User: Which surface does this binder cover? The target is a STAS domain-containing protein from Spongiactinospora, and the binder is an 88-residue minibinder.

Target sequence: MTEHPSDHAPRRMYGGPFLTVRLDHRDTIRSVLAVDGELDVATAPLLVSAMSKVATGGRRHLTVETGGLVFCDVAGARGLLAGQQRLADRGLTMELANVPGTVRRTLDLTGLLNSFRLVPD

Starting binder: DEIDFIEIIRDFLEILNDIIEFLEEVEESVEDRERRNELESEINSFKNLAEDLGNEENRDRRVRRVRREFRVAWMLIMEIVEEEEEEE

Computed backbone of the complex, before any changes:
Amino acid sequence: MTEHPSDHAPRRMYGGPFLTVRLDHRDTIRSVLAVDGELDVATAPLLVSAMSKVATGGRRHLTVETGGLVFCDVAGARGLLAGQQRLADRGLTMELANVPGTVRRTLDLTGLLNSFRLVPD
Amino acid sequence: DEIDFIEIIRDFLEILNDIIEFLEEVEESVEDRERRNELESEINSFKNLAEDLGNEENRDRRVRRVRREFRVAWMLIMEIVEEEEEEE
Repeated sequence: MTEHPSDHAPRRMYGGPFLTVRLDHRDTIRSVLAVDGELDVATAPLLVSAMSKVATGGRRHLTVETGGLVFCDVAGARGLLAGQQRLADRGLTMELANVPGTVRRTLDLTGLLNSFRLVPD
Repeated sequence: DEIDFIEIIRDFLEILNDIIEFLEEVEESVEDRERRNELESEINSFKNLAEDLGNEENRDRRVRRVRREFRVAWMLIMEIVEEEEEEE
């Protein structure tokens, strides 16, 4: 309904020296939010902000692509959780794709691993 | 995608107490005394820096310092966890 040829082009929602967040409407069912860089005390609020306002064009599912994350601490993990809650408040579901081993260990250590749906690429 | 730096700092300060509580819980669970002492030292350094953030001008610079100090503490936690898993 809100789909447009330009809706398939990736859109940078945030780009800084430590974190980049891009939105890509991969098909009619799924939106992908690609997160690259470092997710820590300084950048986690930026991710939460991006997730709070992400426009999915009526899609109900958001895949957060994490394969480009090279660092994630407890603040990063809590930011992902807060972002998931913001999406849930809007009736959206979230999954994490291609979670790197170091990020997975952070989620496990912080007790948050079972709070996310993890999917392979 | 407007970034209100002051709102980010206030949200960050509200999150810091949860982070400090997490760090202290991990410290209590570390069995190796030398590692526990190292972690305690880093946690105290982080807490002092976070308190300064609330009282200081140049909050952007202070956020960068908090970011750096917390990374030291976090890397220490990850090292301790890896050591304990390897000893099993």

Reply: The modelled site spans the target's helical stretches around P45, A75 and L109, plus loops around D40 and D73. All structures and binding effects here are predictions, not experimental findings. Each trial is built on and compared with the reference, the best design so far.

User: The starting design has no reliable pose, so its R67, in helix 3, has no known contacts. Could R67L give it a tighter hold?

Reply: No, the predicted hold is looser. The pose remains uncertain, so contacts cannot explain why. R67 stays.

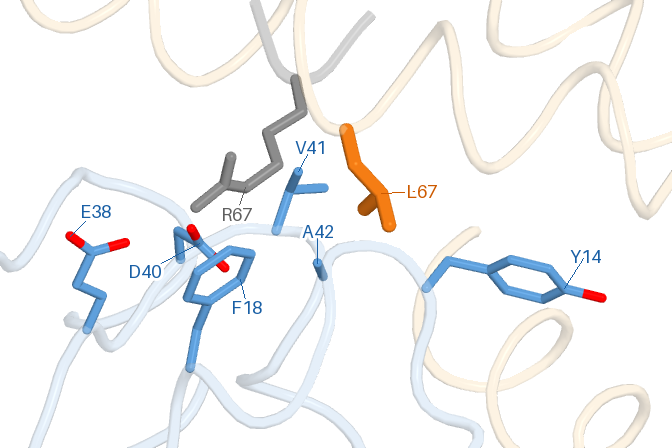
R67L near target E38, D40 and A42, with the old side chain gray, the new one orange and target residues blue. These views use one predicted model apiece and draw its polar contacts as dashes; the text counts only contacts that most of the models share.

User: Binder I8, in helix 1, likewise has no known contacts. Would I8Y be a step backward?

Reply: No, a large predicted step forward, and it becomes the reference. Y8 packs against target A42, P45 and L46 and hydrogen-bonds to the A42 backbone. A broad ring with a polar tip probably helps anchor the binder here.

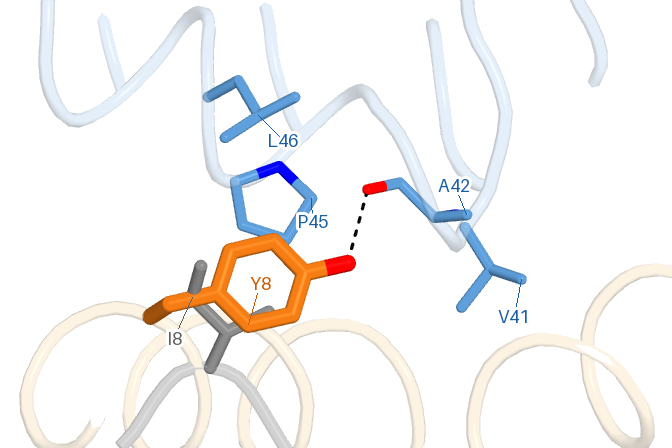
I8Y beside target V41, A42, P45 and L46.

User: Binder F70, in helix 3, rests on target D73 and V74. Is F70H expected to keep, gain or lose binding?

Reply: It is likely to lose a great deal, so F70 stays. Histidine touches and hydrogen-bonds to target D73 but leaves V74. A polar ring may be a poor fit beside that valine.

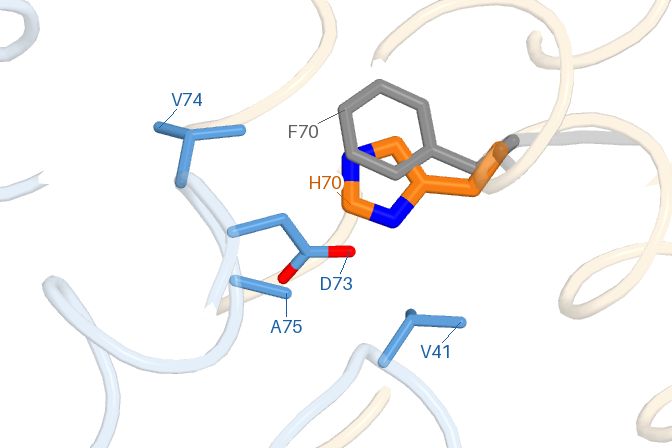
F70H beside target D73, V74 and A75.

User: Binder V81, in helix 3, touches target L109. Identify the impact of V81K.

Reply: Predicted binding strength increases, and K81 joins the reference. Lysine touches the same leucine, so the contacts leave the gain unexplained.

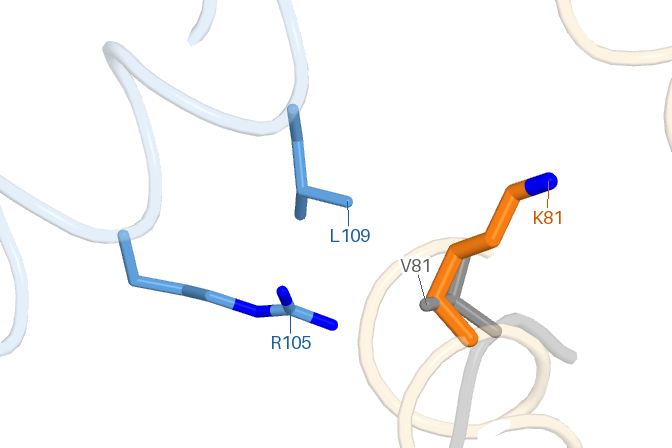
V81K beside target R105 and L109.

User: Binder R71, in helix 3, forms salt bridges with target E38 and D40 and lies against target F71. Could R71A tighten the hold?

Reply: No, the modelled hold loosens, and R71 stays. Alanine makes no lasting contact, presumably lacking both the reach and the positive charge this acidic patch suits.

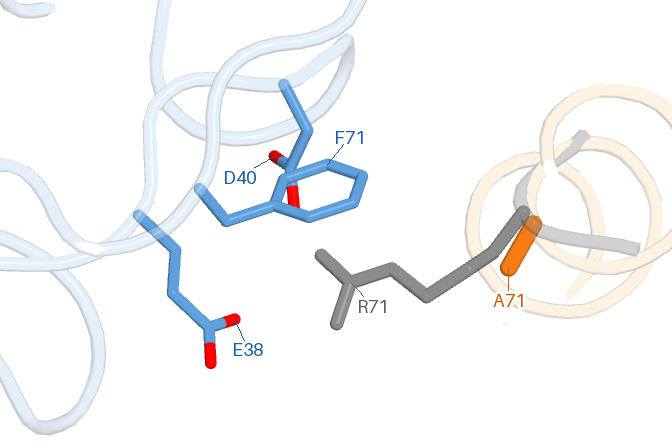
R71A with target E38, D40 and F71.

User: Binder E2, in the opening loop, only grazes target K53. Would E2D be a step backward?

Reply: No, in the model it is more like standing still, and the reference keeps E2. The shorter aspartate has no steady partner, suggesting that the original contact matters little.

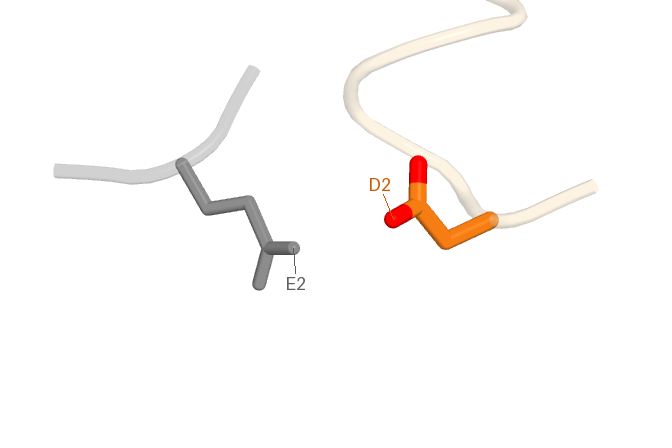
E2D, with the old binder laid onto the new pose and no target residue close enough to draw.

User: Next come D11G, W74F and M78K together. Binder D11, in helix 1, touches target P45 and pairs with R86. In helix 3, W74 lies against target F71, D73, V74 and T106, while M78 brushes target R105 and L109. Is binding kept, gained or lost?

Reply: A large loss is predicted, and none is retained. The pose becomes unreliable. Glycine may destabilize the helix, and phenylalanine covers less surface than tryptophan, but no single mutation can be blamed.

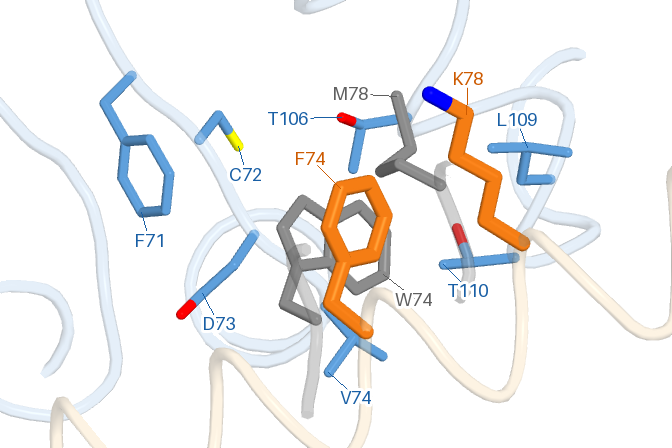
W74F and M78K near target F71, D73, V74, T106 and L109.

User: In helix 1, binder F12 touches target V41 and D18 touches target R78. In helix 3, E85 forms a salt bridge with target R105. Identify the impact of F12I, D18P and E85R together.

Reply: Computed binding strength falls sharply, so all are dropped. I12 touches target P45 instead, P18 still meets R78, and R85 puts a positive charge beside R105. Repulsion and a proline within a helix are plausible causes, though this trial cannot separate them.

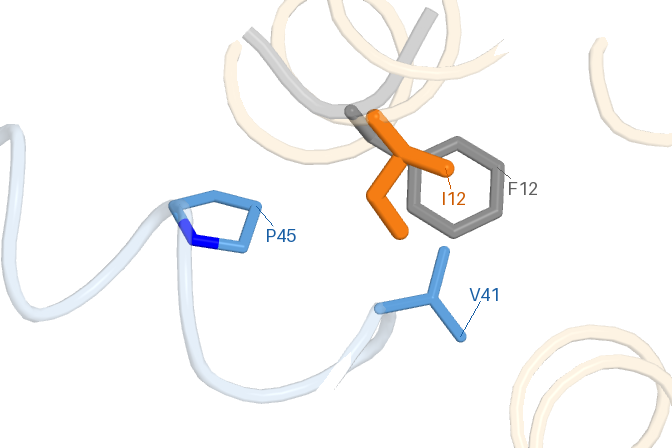
F12I beside target V41 and P45.

User: Back to binder F70, which sits on target D73 and V74. Could F70Y give a tighter hold?

Reply: No, a much looser one is predicted, and F70 stays. Tyrosine keeps both contacts, and binder I19 now reaches target V74, so the contacts do not explain the loss. As with histidine, a polar group may be unwelcome here.

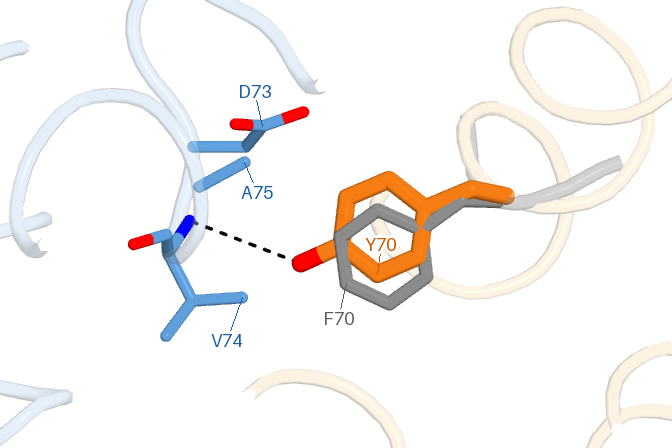
F70Y beside target D73, V74 and A75.

User: Binder Y8 bonds to the target's A42 backbone and covers P45 and L46. F70 rests on target D73 and V74, and M75, in helix 3, skims target F71. Would Y8L, F70Y and M75R together be a step backward?

Reply: Yes, predicted binding worsens greatly, and the reference stands. L8 keeps only target P45, and R75 finds no steady partner. Y70 keeps its contacts and adds a hydrogen bond to the target's V74 backbone. Since F70Y alone is already costly, the other mutations' effects are unclear.

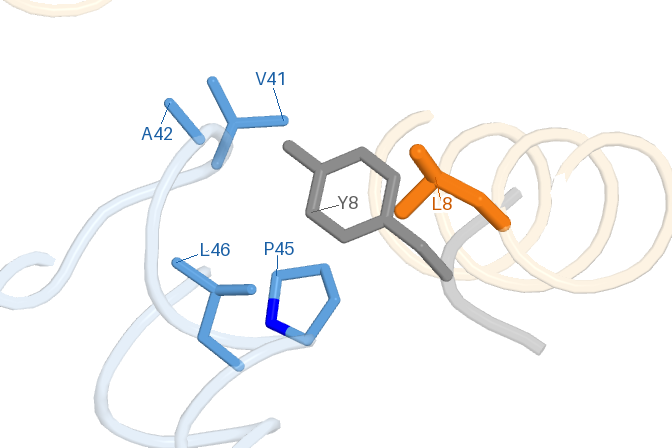
Y8L beside target V41, A42, P45 and L46.

User: Binder I19, in helix 1, nestles against target V41 and A75. Should I19F keep, gain or lose binding?

Reply: It is likely to lose heavily, so I19 stays. The ring meets target V74 instead, and binder F70 trades target D73 for V41. Binder D18 gains a salt bridge with target R78, but the extra bulk probably disrupts the nonpolar fit.

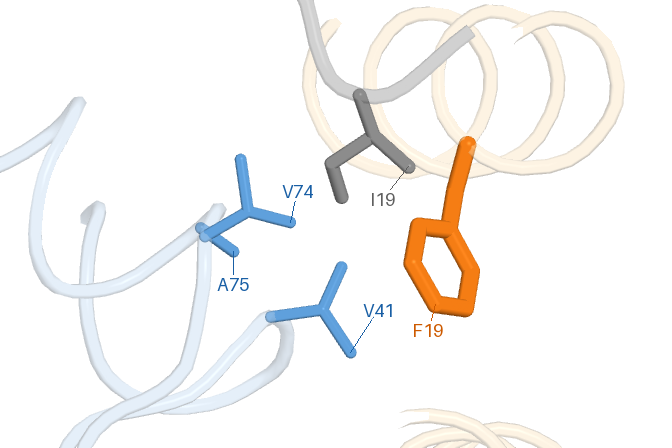
I19F beside target V41, V74 and A75.

User: Binder I15, in helix 1, contacts target A44, P45 and A75. Identify the impact of I15Q.

Reply: Predicted binding strength decreases, and I15 stays. Glutamine touches target V41 and P45 and hydrogen-bonds to the V41 backbone, but leaves both alanines. Binder D11 also loses its salt bridge with target R86. The new bond apparently does not repay these losses.

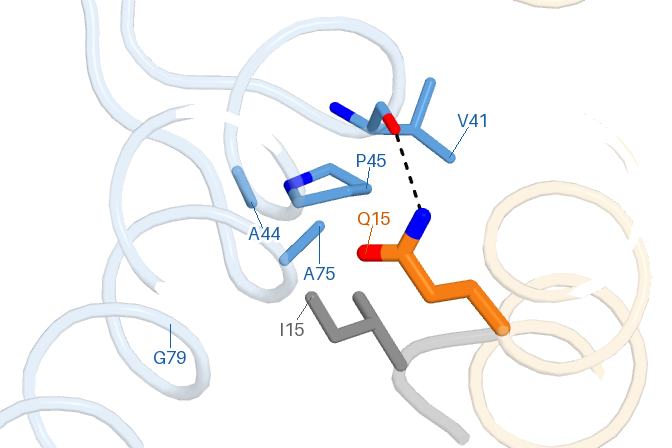
I15Q among target V41, A44, P45, A75 and G79.

User: Could Y8I tighten the hold, changing the binder tyrosine that bonds to target A42 and covers P45 and L46?

Reply: No, the modelled hold is far looser, so Y8 stays. Isoleucine keeps only target L46. This reversal supports the idea that tyrosine's ring, its hydrogen bond or both anchor the binder.

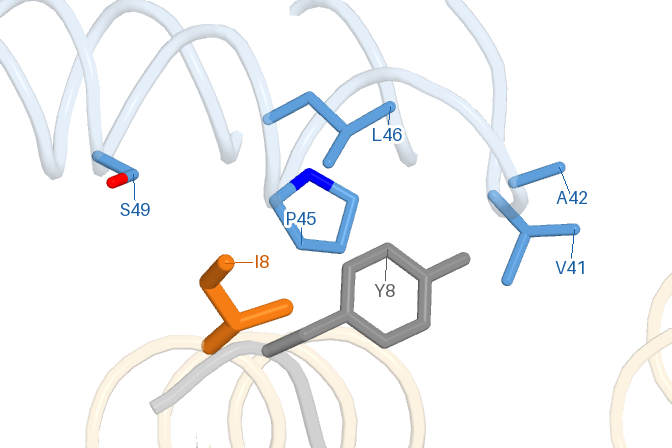
Y8I beside target A42, P45, L46 and S49.

User: Would F70M be a step backward, given that binder F70 lies on target D73 and V74?

Reply: No, the prediction is about level, and the reference keeps F70. Methionine only brushes those residues, while binder I19 reaches target V74. Alongside histidine and tyrosine, this suggests that being nonpolar matters more here than having a ring.

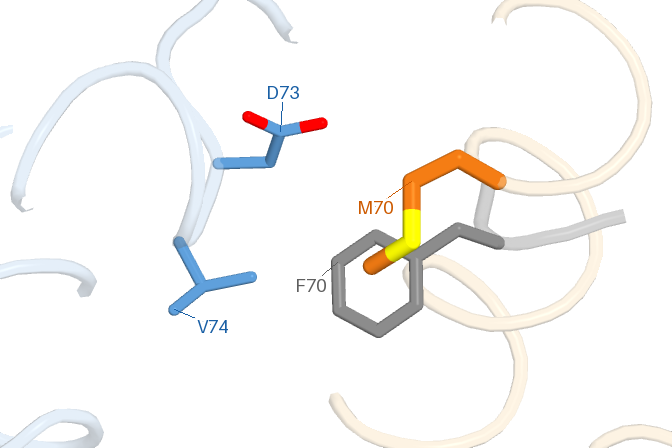
F70M beside target D73 and V74.

User: Now I3Y, I15Q and R67H together. Binder I3, in the opening loop, touches target L46 and S49, and I15 touches target A44, P45 and A75. R67 lies against target F18, D40 and A42, with salt bridges to E38 and D40. Is binding kept, gained or lost?

Reply: It is likely to be kept, and the reference is unchanged. The pose shifts. Y3 adds target P45, Q15 again bonds to the V41 backbone, and H67 hydrogen-bonds to D40 while touching V41 and A42. Because I15Q alone does worse, the other mutations or the shift may compensate.

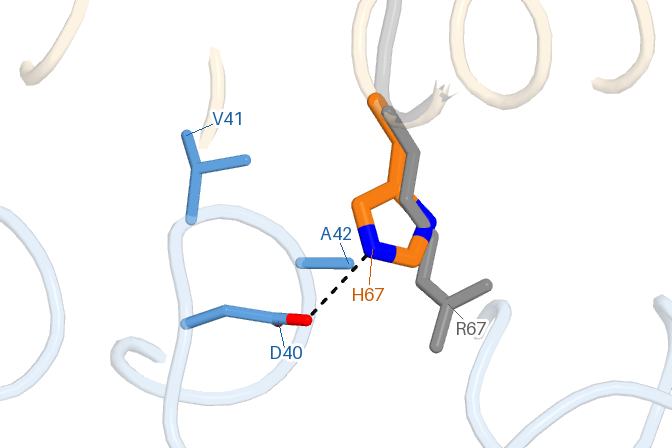
R67H near target D40, V41 and A42, with the old binder laid onto the new pose.

User: Binder D11 meets target P45 and R86, I15 meets A44, P45 and A75, and R67 meets F18, E38, D40 and A42. Identify the impact of D11M, I15L and R67S together.

Reply: Predicted binding strength increases, and all three enter the reference. M11 packs against target P45 and V48, L15 against P45, A75 and R78, and S67 hydrogen-bonds to D40. Binder E7 takes over the salt bridge with target R86, and D18 forms one with R78. Better nonpolar coverage with new charge pairs may explain the gain, but no mutation is tested alone.

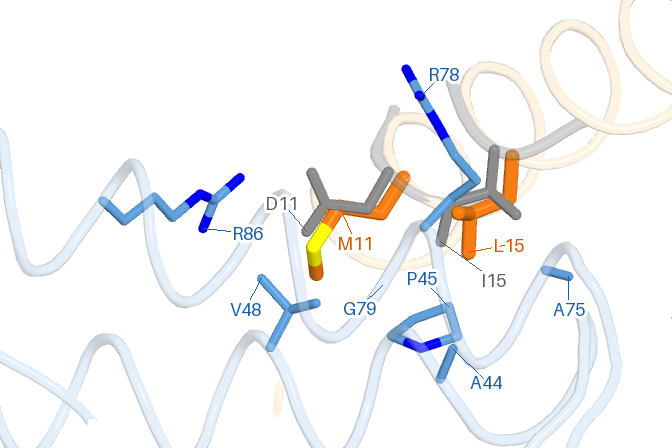
I15L and D11M near target A44, P45, V48, A75, R78 and R86.

User: Which design is best overall?

Reply: The one carrying I8Y, D11M, I15L, R67S and V81K. It is predicted to bind far better than the start, with a confidently modelled interface.

Final binder: DEIDFIEYIRMFLELLNDIIEFLEEVEESVEDRERRNELESEINSFKNLAEDLGNEENRDRRVRRVSREFRVAWMLIMEIKEEEEEEE

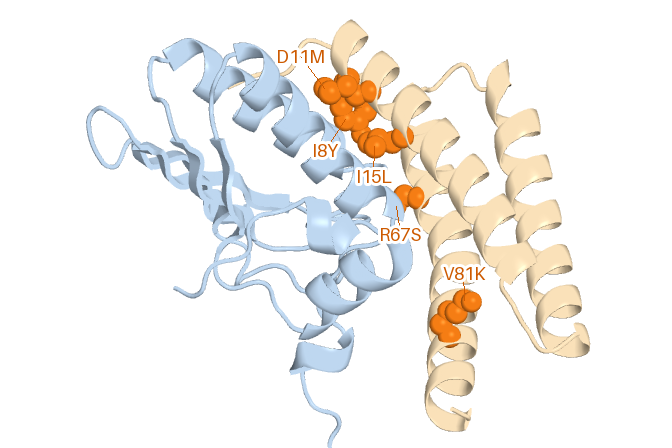
The final complex, with the target pale blue, the binder pale orange and side chains that differ from the start as orange spheres.

User: What does this target want from a binder?

Reply: The predictions favor a nonpolar core edged with complementary charges. On binder helix 1, they favor tyrosine at 8 against target A42, P45 and L46, aliphatic side chains at 15 and 19 near target A75, and methionine at 11 in the combination tested. Binder F12 covers target V41, and F22 covers target V74, L109 and T110.

On helix 3, they favor phenylalanine or methionine at 70, arginine at 71 facing target E38 and D40, and lysine over valine at 81. Binder W74 spreads across target F71, D73, V74, T106 and L109, though it is never changed alone. At the rim, binder E7, D18 and E85 pair with target R86, R78 and R105.

The predictions argue against isoleucine at binder position 8, glutamine alone at 15, phenylalanine at 19, polar rings at 70 and alanine at 71. Less certainly, since the evidence comes from combinations, they discourage glycine or proline within helix 1 and a positive charge facing target R105.